Changing an antibody Fv against bacterial alanine--tRNA ligase

Target, alanine--tRNA ligase: MAQNLRQLLNVPVEKVTETVEKLLDEKRGLEKEIQEMRKQNAGANAGSLLEEAELIGDVHVLARQVEVQSMDEFRSMADSLRKQLNNGVAWLSAEIDGKSSLLCVVSDPLLERGLKAGELVNAVASLAEGKGGGKPHMAQAGIKAPQLLPQALNQAPDLLRQKLGL

Starting heavy (HC) and light (LC) variable domains, each numbered sequentially: VH: EVQLVESGGGLVQPGGSLRLSCAASGFTFSKYWMSWVRQAPGKGLEWVSLIYNGGGGTYYADSVKGRFTISRDNSKNTLYLQMNSLRAEDTAVYYCARIGITYPPGDSPVWGQGTLVTVSS VL: DIQMTQSPSSLSASVGDRVTITCQASQDIFFFLNWYQQKPGKAPKLLIYDSSKLHTGVPSRFSGSGSGTDFTFTISSLQPEDIATYYCQQEFRGLWTFGQGTKVEIK

Computed backbone of the complex, before any changes:
Amino acid sequence: MAQNLRQLLNVPVEKVTETVEKLLDEKRGLEKEIQEMRKQNAGANAGSLLEEAELIGDVHVLARQVEVQSMDEFRSMADSLRKQLNNGVAWLSAEIDGKSSLLCVVSDPLLERGLKAGELVNAVASLAEGKGGGKPHMAQAGIKAPQLLPQALNQAPDLLRQKLGL
Amino acid sequence: EVQLVESGGGLVQPGGSLRLSCAASGFTFSKYWMSWVRQAPGKGLEWVSLIYNGGGGTYYADSVKGRFTISRDNSKNTLYLQMNSLRAEDTAVYYCARIGITYPPGDSPVWGQGTLVTVSS
Amino acid sequence: DIQMTQSPSSLSASVGDRVTITCQASQDIFFFLNWYQQKPGKAPKLLIYDSSKLHTGVPSRFSGSGSGTDFTFTISSLQPEDIATYYCQQEFRGLWTFGQGTKVEIK
């Protein structure tokens, strides 16, 4: 058995363990590199989503389902979108590992005007039997009735209009 | 410079009351949610209470609910914690904390240096 | 209440060692988790926010990972100044909750 590993790895038997550890470290490094590239692509996709934003009063509004493969990718897209929204709110929905969730981001000017991501995410999530939490600028909700989520997202602009008193 | 300064700690008997204050400076106090966190001597950090920036929403740890009241006066840039029916297990350093919004570069959490509350017979 | 279970409660390691601390949430908190460092007699200092983002001015030897319920904090090469107690803390739902802390010492 050790001779098969020695031949496969092309190292002396006493170096087999060290070589396997190095290969495992290299594998982890490559996986991290791939995840960083996916996070960068998620940021570029956020820019394309901005073209779909609507204007409600002086506020840019976006409510869309997105395709992401990990929570890190989802957050990267949300962070990028929030930075590119100069005066806006976005709701994003995604399915990751079979679980549906809704994420809401609020730009800095709207935080100063009293909007809160947690209240906004729950206003939409409650229409799909969801509940969530988070920070003032970014909040997330788990969704229990994902079949209702498209309709809930369609209502998000009207819910925001109501919160703005328009 | 962003600063939070706690005061009002001291020695009190069980069943007594204290009011803690936290003076805020160097930032727009009314923009931020605020919190109290305590640490018993030699023990870990325990969250106590949170208040929204407008004062309309408050939250309490179960261990203090009904005995402690968080409040704020945005015109005075001051956060308060009214502590009633104090128990020995309330003995701790009490920290005032600003809750972060968009962490770097701007709106990170800020902590005070704490004020000691000792509840002892 | 969201409970945060931190492991180990203490550890000793040599300068240059890799140190790993884990934190488990009692329910899904997505990525709303921070890591704090506290030295004796001082207020806690934020190191990592949103599970994996390095706070301003924090050395790159510190890192965090995870989402959902399982989170990991790592010091890639322990330094003498890293002697402290480390806490995880959730920011997901109205009540902040801290782990019980991990005391890190040098051998």
């Amino acid at each position: 058995m050790a001779q098969n590993l020695r031949q496969l790895l092309n190292v002396p038997v006493e170096k087999v363990t060290e070589t396997v550890e190095k290969l495992l470290d290299e594998k982890r490094g490559l996986e991290k590199e791939i995840q960083e590239m996916r996070k960068q692509n998620a940021g570029a996709n956020a820019g394309s989503l901005l073209e779909e934003a609507e204007l409600i009063g002086d506020v840019h509004v976006l409510a869309r389902q997105v395709e992401v493969q990990s929570m890190d990718e989802f957050r990267s897209m949300a962070d990028s979108l929030r930075k590119q929204l100069n005066n806006g709110v976005a709701w994003l929905s995604a399915e990751i590992d079979g679980k549906s969730s809704l994420l809401c981001v609020v730009s800095d000017p709207l935080l100063e005007r009293g909007l809160k991501a947690g209240e906004l995410v729950n206003a939409v999530a409650s229409l799909a039997e969801g509940k969530g939490g988070g920070k003032p600028h970014m909040a997330q909700a788990g969704i229990k009735a994902p079949q209702l989520l498209p309709q809930a997202l369609n209502q998000a602009p009207d819910l925001l209009r109501q919160k703005l008193g328009l | 410079e962003v600063q939070l300064v706690e005061s009002g700690g001291g020695l009190v008997q069980p069943g007594g009351s204290l009011r803690l204050s936290c003076a805020a400076s160097g930032f727009t106090f009314s923009k931020y949610w605020m919190s109290w966190v305590r640490q018993a001597p030699g023990k870990g950090l325990e969250w106590v209470s949170l208040i929204y920036n407008g004062g309309g929403g408050t939250y309490y740890a179960d261990s203090v609910k009904g005995r402690f009241t968080i409040s704020r006066d945005n015109s005075k840039n001051t956060l308060y914690l009214q502590m009633n029916s104090l128990r020995a297990e309330d003995t701790a350093v009490y920290y005032c904390a600003r809750i972060g919004i968009t962490y770097p570069p701007g709106d990170s959490p800020v902590w005070g240096q704490g004020t000691l509350v000792t509840v002892s017979s | 209440d969201i409970q945060m279970t931190q492991s180990p409660s203490s550890l000793s390691a040599s300068v240059g060692d890799r140190v790993t601390i884990t934190c488990q949430a009692s329910q899904d908190i997505f990525f709303f988790l921070n890591w704090y460092q506290q030295k004796p007699g001082k207020a806690p200092k934020l190191l990592i926010y949103d599970s994996s983002k390095l706070h301003t001015g924090v050395p790159s030897r510190f890192s965090g990972s995870g989402s959902g319920t399982d989170f990991t904090f790592t010091i890639s090469s322990l330094q003498p100044e890293d002697i402290a107690t480390y806490y995880c803390q959730q920011e997901f739902r109205g009540l902040w909750t801290f782990g019980q802390g991990t005391k890190v010492e040098i051998k």

All structures and binding changes here are computed, not measured.

The first candidate carries LC F32L/S51R/F92I. LC Phe32 rests against target Gly134, Lys135 and Met138 to Gln140, and Ser51 grazes target Arg75. LC Phe92 covers target Gly132 and Gly133, with a backbone hydrogen bond to Gly134. Predicted association is strongly disfavored relative to the start, which remains the incumbent. The model cannot place this variant reliably, but flat rings may suit this glycine-rich strand better than branched side chains.

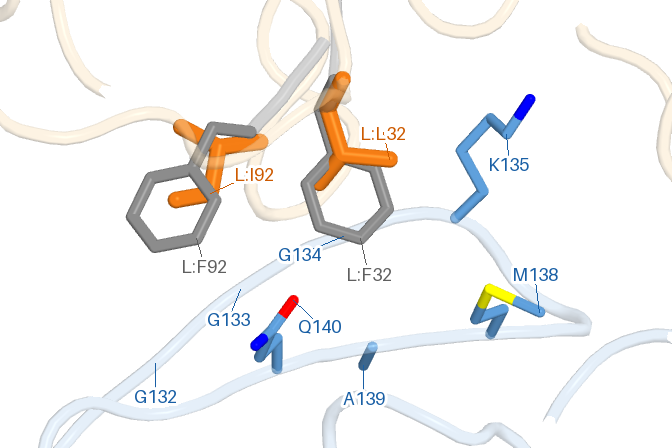
LC F32L/F92I laid onto the earlier pose by target Gly132 to Lys135, with old side chains gray, new ones orange and target residues blue. Here and below, any dashes link polar atoms that lie close in one sampled model; the discussion ignores those that don't recur across predictions.

Next comes HC P104S with LC Y49F/S52V. Of these, only LC Ser52 has a steady contact, a hydrogen bond to target Arg75. The variant wins on predicted affinity and becomes the incumbent. LC Val52 and Phe49 merely brush target Arg75 and Lys135, respectively, so the contacts do not explain the gain.

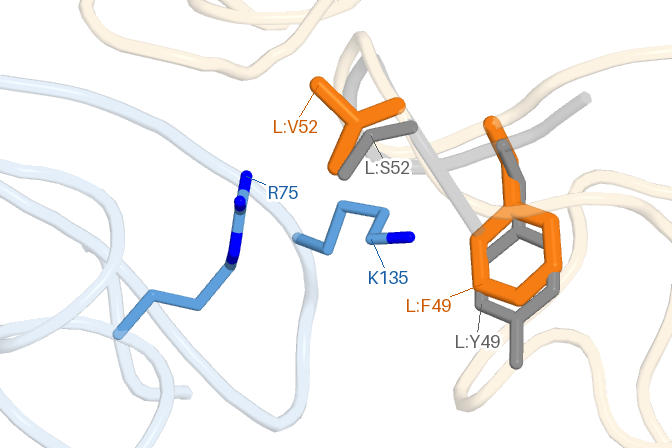
LC S52V/Y49F near target Arg75 and Lys135.

HC G54K with LC K53R/G94D alters two glycines without steady contacts and a lysine that forms a salt bridge with target Asp79, close to the like-charged Arg75. Predicted affinity improves, and all three changes carry forward. LC Arg53 keeps the bridge and lies against target Arg75, while HC Lys54 grazes target Glu112. Arginine's flat tip can stack on another arginine despite their charges, which may help.

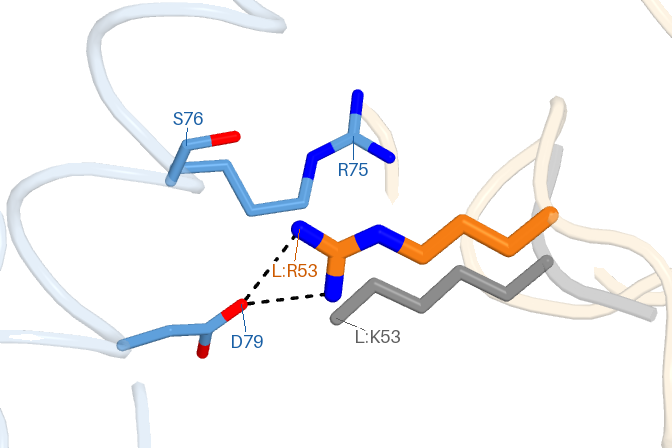
LC K53R with target Arg75, Ser76 and Asp79.

In HC Y52F/N53K/I101L, the old Tyr52 leans on target Lys116, Asn53 skims target Leu111, and Ile101 meets target Leu111 and His137. The model flags a large affinity loss, and the incumbent stays. HC Leu101 shifts toward target Pro136, while Phe52 scarcely reaches target Lys116. Loosening that lysine contact may contribute.

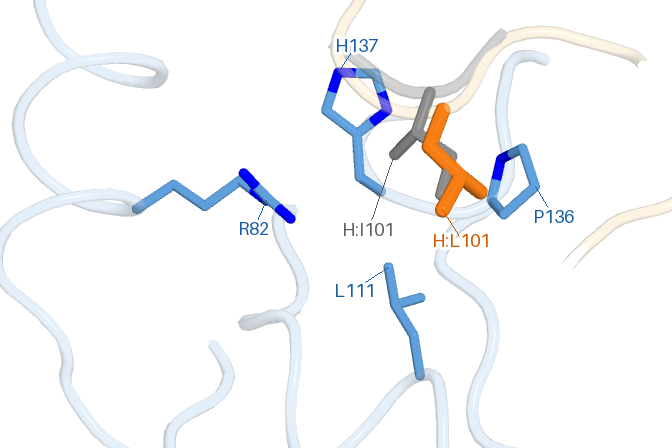
HC I101L among target Leu111, Pro136 and His137.

HC Y52F/Y103V/P105E changes the tyrosines touching target Lys116 and Lys135, plus a proline with no steady contact. The model estimates greatly diminished binding, so the changes are dropped. HC Phe52 still meets target Lys116, but Val103 loses target Lys135, probably for lack of reach, and Glu105 finds no partner.

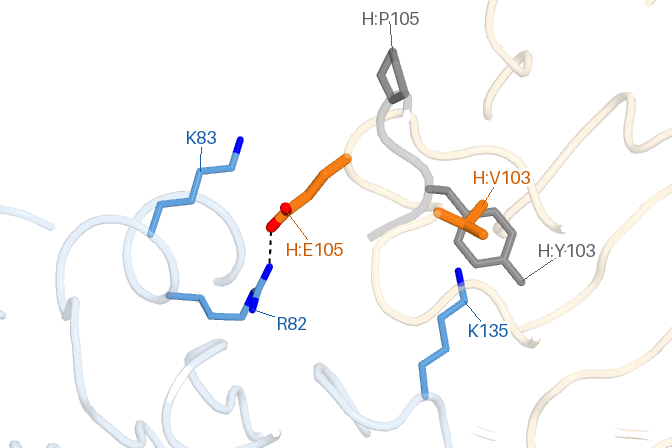
HC Y103V/P105E near target Arg82, Lys83 and Lys135.

LC F49L/S51L/R53F replaces a light touch on target Lys135, a serine without steady contacts, and the arginine bridging to target Asp79. Predicted association is strongly disfavored relative to the incumbent. LC Phe53 still lies against target Arg75 but cannot pair with the acid, a plausible cost. HC Tyr103 also leaves target Lys135.

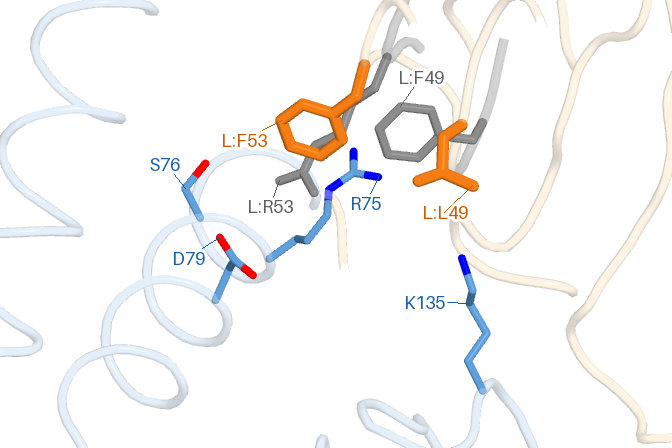
LC R53F/F49L with target Arg75, Asp79 and Lys135.

LC F30T/R53E/F92L involves the ring on target Gln140 and Ala141, the partner of target Asp79, and the ring over the target's glycines. The variant loses heavily on predicted affinity. No dependable structure emerges, though removing two rings and putting an acid near Asp79 could each hurt.

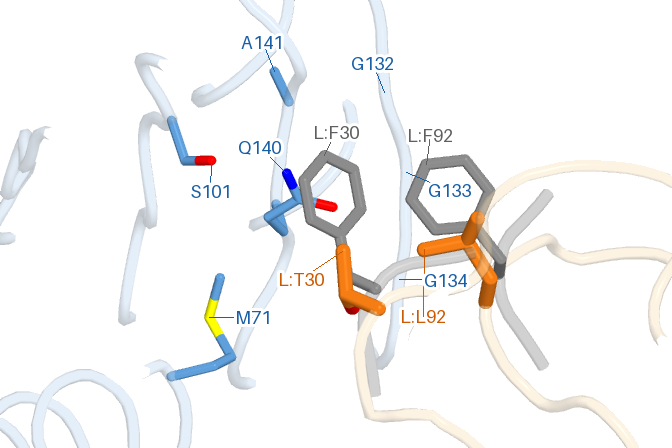
LC F92L/F30T near target Gly132 to Gly134, Gln140 and Ala141.

The next candidate pairs HC W33Y with LC F49L/F92N. HC Trp33 spans target Lys116 and Pro136, LC Phe49 brushes target Lys135, and LC Phe92 covers the glycines. Predicted affinity falls sharply, leaving the incumbent in place. HC Tyr33 keeps only Pro136, while LC Asn92 hydrogen-bonds to target Gly134 but leaves Gly132. Both smaller side chains seem to cover too little surface.

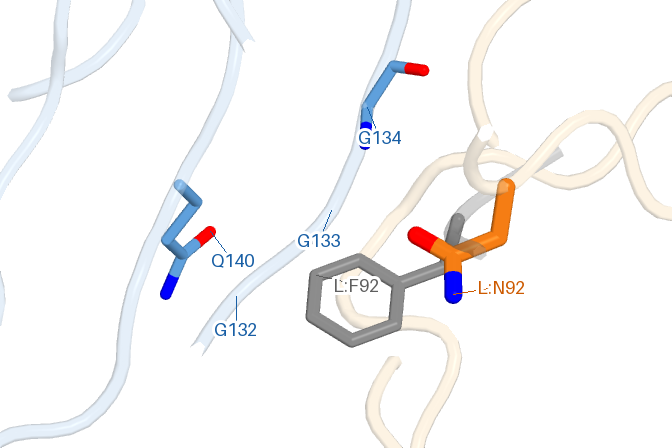
LC F92N beside target Gly132, Gly133 and Gly134.

HC K54Y with LC F92N/R93Y changes the lysine grazing target Glu112, the same glycine-covering ring, and an arginine lying against target Lys131. The model flags a large affinity loss, and the candidate is set aside. Yet HC Tyr54 hydrogen-bonds to target Lys116, and LC Tyr93 to target Glu119 and Gly134. These gains do not explain the result; the missing LC Phe92 is one suspect.

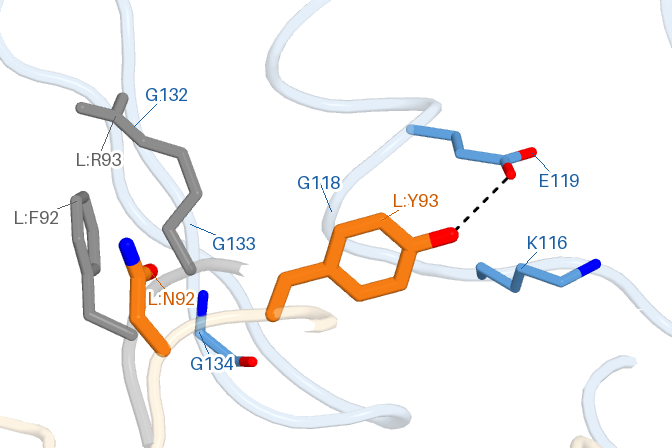
LC R93Y/F92N by target Glu119, Gly133 and Gly134, with the old binder laid onto the new pose.

In HC Y52R with LC F49E/S51G, the tyrosine rests on target Lys116, the phenylalanine skims target Lys135, and the serine has no steady partner. The model estimates diminished binding, so the incumbent holds. Salt bridges form from HC Arg52 to target Glu119 and from LC Glu49 to target Lys135. However, the new arginine also crowds the positive Lys116, which may offset them.

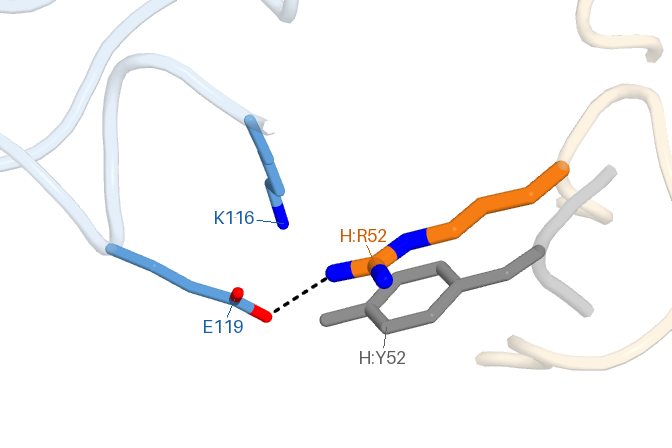
HC Y52R with target Lys116 and Glu119.

HC G100D/Y103F with LC F31W alters a glycine grazing target Pro136, the tyrosine on target Lys135, and a ring against target Arg75 and Met138. Predicted association is strongly disfavored relative to the incumbent. LC Trp31 adds target Met71, but HC Phe103 moves to target His137, where HC Ile101 loses its close fit. A disturbed HC loop may outweigh the larger ring.

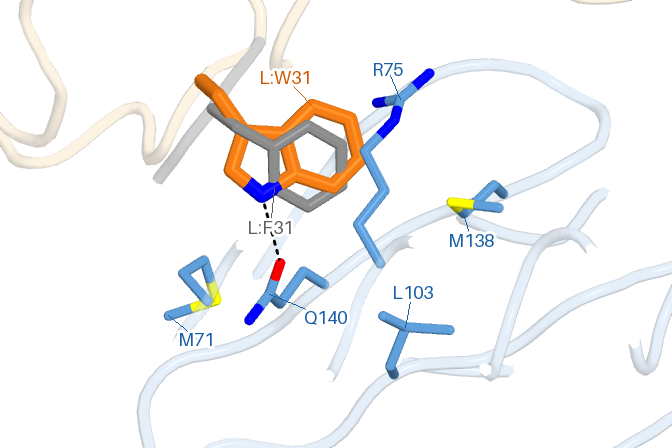
LC F31W among target Met71, Arg75 and Met138.

Next is HC I101L/T102E with LC V52N. HC Ile101 touches target Leu111 and His137, Thr102 also meets His137, and LC Val52 skims target Arg75. The variant wins on predicted affinity and becomes the incumbent. HC Glu102 forms a salt bridge with target Arg82, and LC Asn52 hydrogen-bonds to target Asp72 and Arg75. HC Leu101 settles on target Pro136 and His137, its backbone bonding to Lys135. Polar groups that reach charged helix residues probably help, though leucine's share is unclear because I101L also appears in a losing candidate.

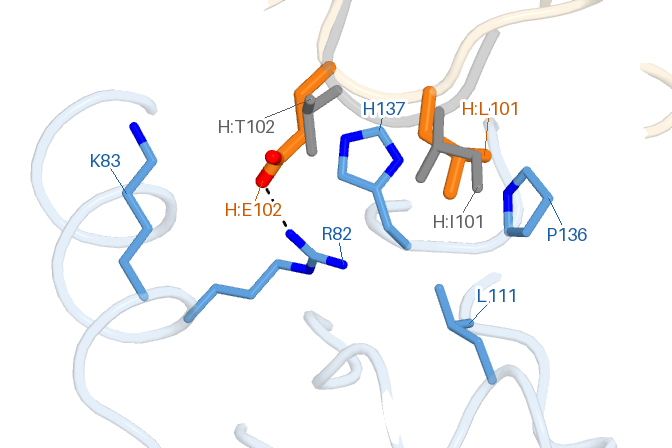
HC I101L/T102E near target Arg82, Pro136 and His137.

HC E102D with LC R53F/E91D changes the salt bridge partners of target Arg82, Asp79 and Lys135, respectively. Predicted affinity is reduced, and the changes are dropped. HC Asp102 keeps its bridge but sits near the like-charged target Asp79, while LC Phe53 and Asp91 lose theirs. Side-chain length appears to matter along with charge.

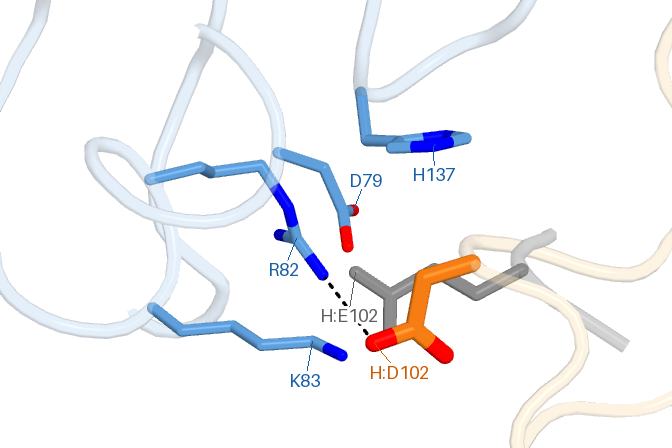
HC E102D with target Asp79, Arg82 and His137.

HC E102Y with LC F31G/R53W replaces the partners of target Arg82 and Asp79 and the ring against target Arg75, Met138 and Gln140. The model flags a large affinity loss, so the incumbent stays. The variant's placement is uncertain, but giving up two salt bridges and a ring is a likely cause.

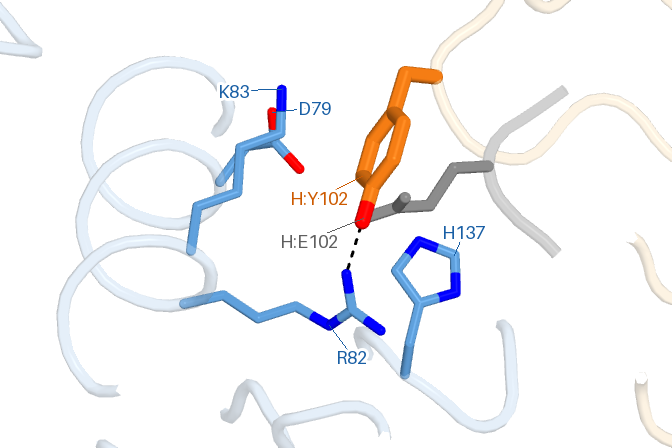
HC E102Y near target Asp79, Arg82 and His137.

In HC Y52L/L101I with LC N52S, the tyrosine hydrogen-bonds to target Lys116, the leucine covers target Pro136 and His137, and the asparagine links target Asp72 and Arg75. The model estimates diminished binding, and the incumbent holds. HC Ile101 returns toward target Leu111, while HC Leu52 and LC Ser52 lose their predecessors' hydrogen bonds, a plausible reason for the decline.

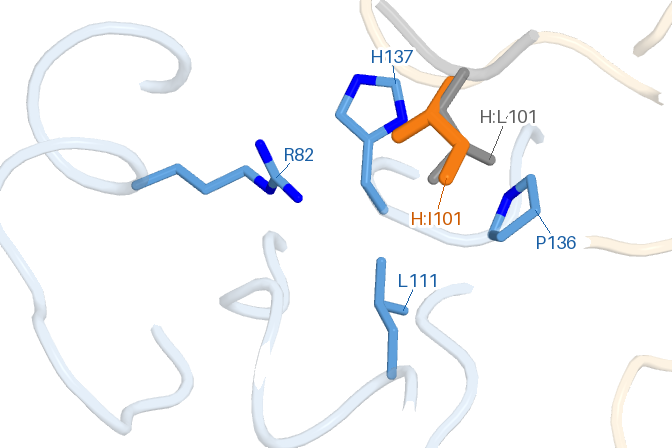
HC L101I among target Leu111, Pro136 and His137.

The best design carries HC G54K/I101L/T102E/P104S and LC Y49F/S52N/K53R/G94D. Its interface is modelled with confidence, and it is predicted to bind far better than the start.

Final sequences: VH: EVQLVESGGGLVQPGGSLRLSCAASGFTFSKYWMSWVRQAPGKGLEWVSLIYNKGGGTYYADSVKGRFTISRDNSKNTLYLQMNSLRAEDTAVYYCARIGLEYSPGDSPVWGQGTLVTVSS VL: DIQMTQSPSSLSASVGDRVTITCQASQDIFFFLNWYQQKPGKAPKLLIFDSNRLHTGVPSRFSGSGSGTDFTFTISSLQPEDIATYYCQQEFRDLWTFGQGTKVEIK

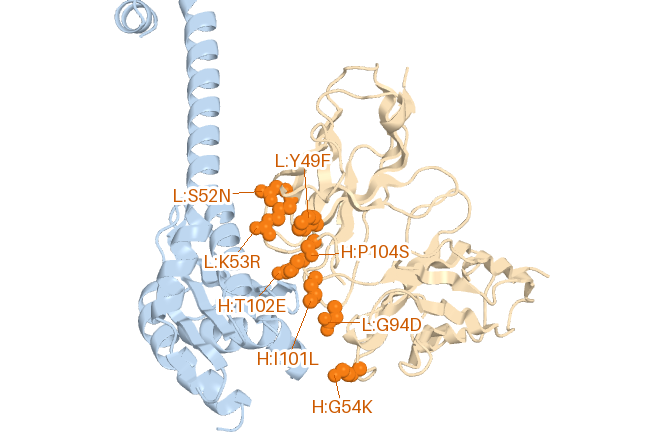
The final complex, with the target pale blue, the binder pale orange and side chains that differ from the start as orange spheres.

Because changes come in groups, the preference at any one position is an inference. The predictions favor aromatic cover over target Gly132 to Gly142, supplied by LC Phe30, Phe31, Phe32 and Phe92, with HC Trp33 and Leu101 against target Pro136. Around that core they favor polar partners with enough reach: HC Glu102 for target Arg82, LC Arg53 for target Asp79, LC Asn52 for target Asp72 and Arg75, and LC Asp50 and Glu91 for target Lys135. HC Lys31 pairs with target Glu112, and HC Tyr52 hydrogen-bonds to target Lys116.

The predictions argue against shrinking the LC rings, especially Phe92, removing the positive charge at LC 53, shortening the bridging glutamates, or replacing HC Tyr52 or Tyr103. New contacts elsewhere do not appear to repay those losses.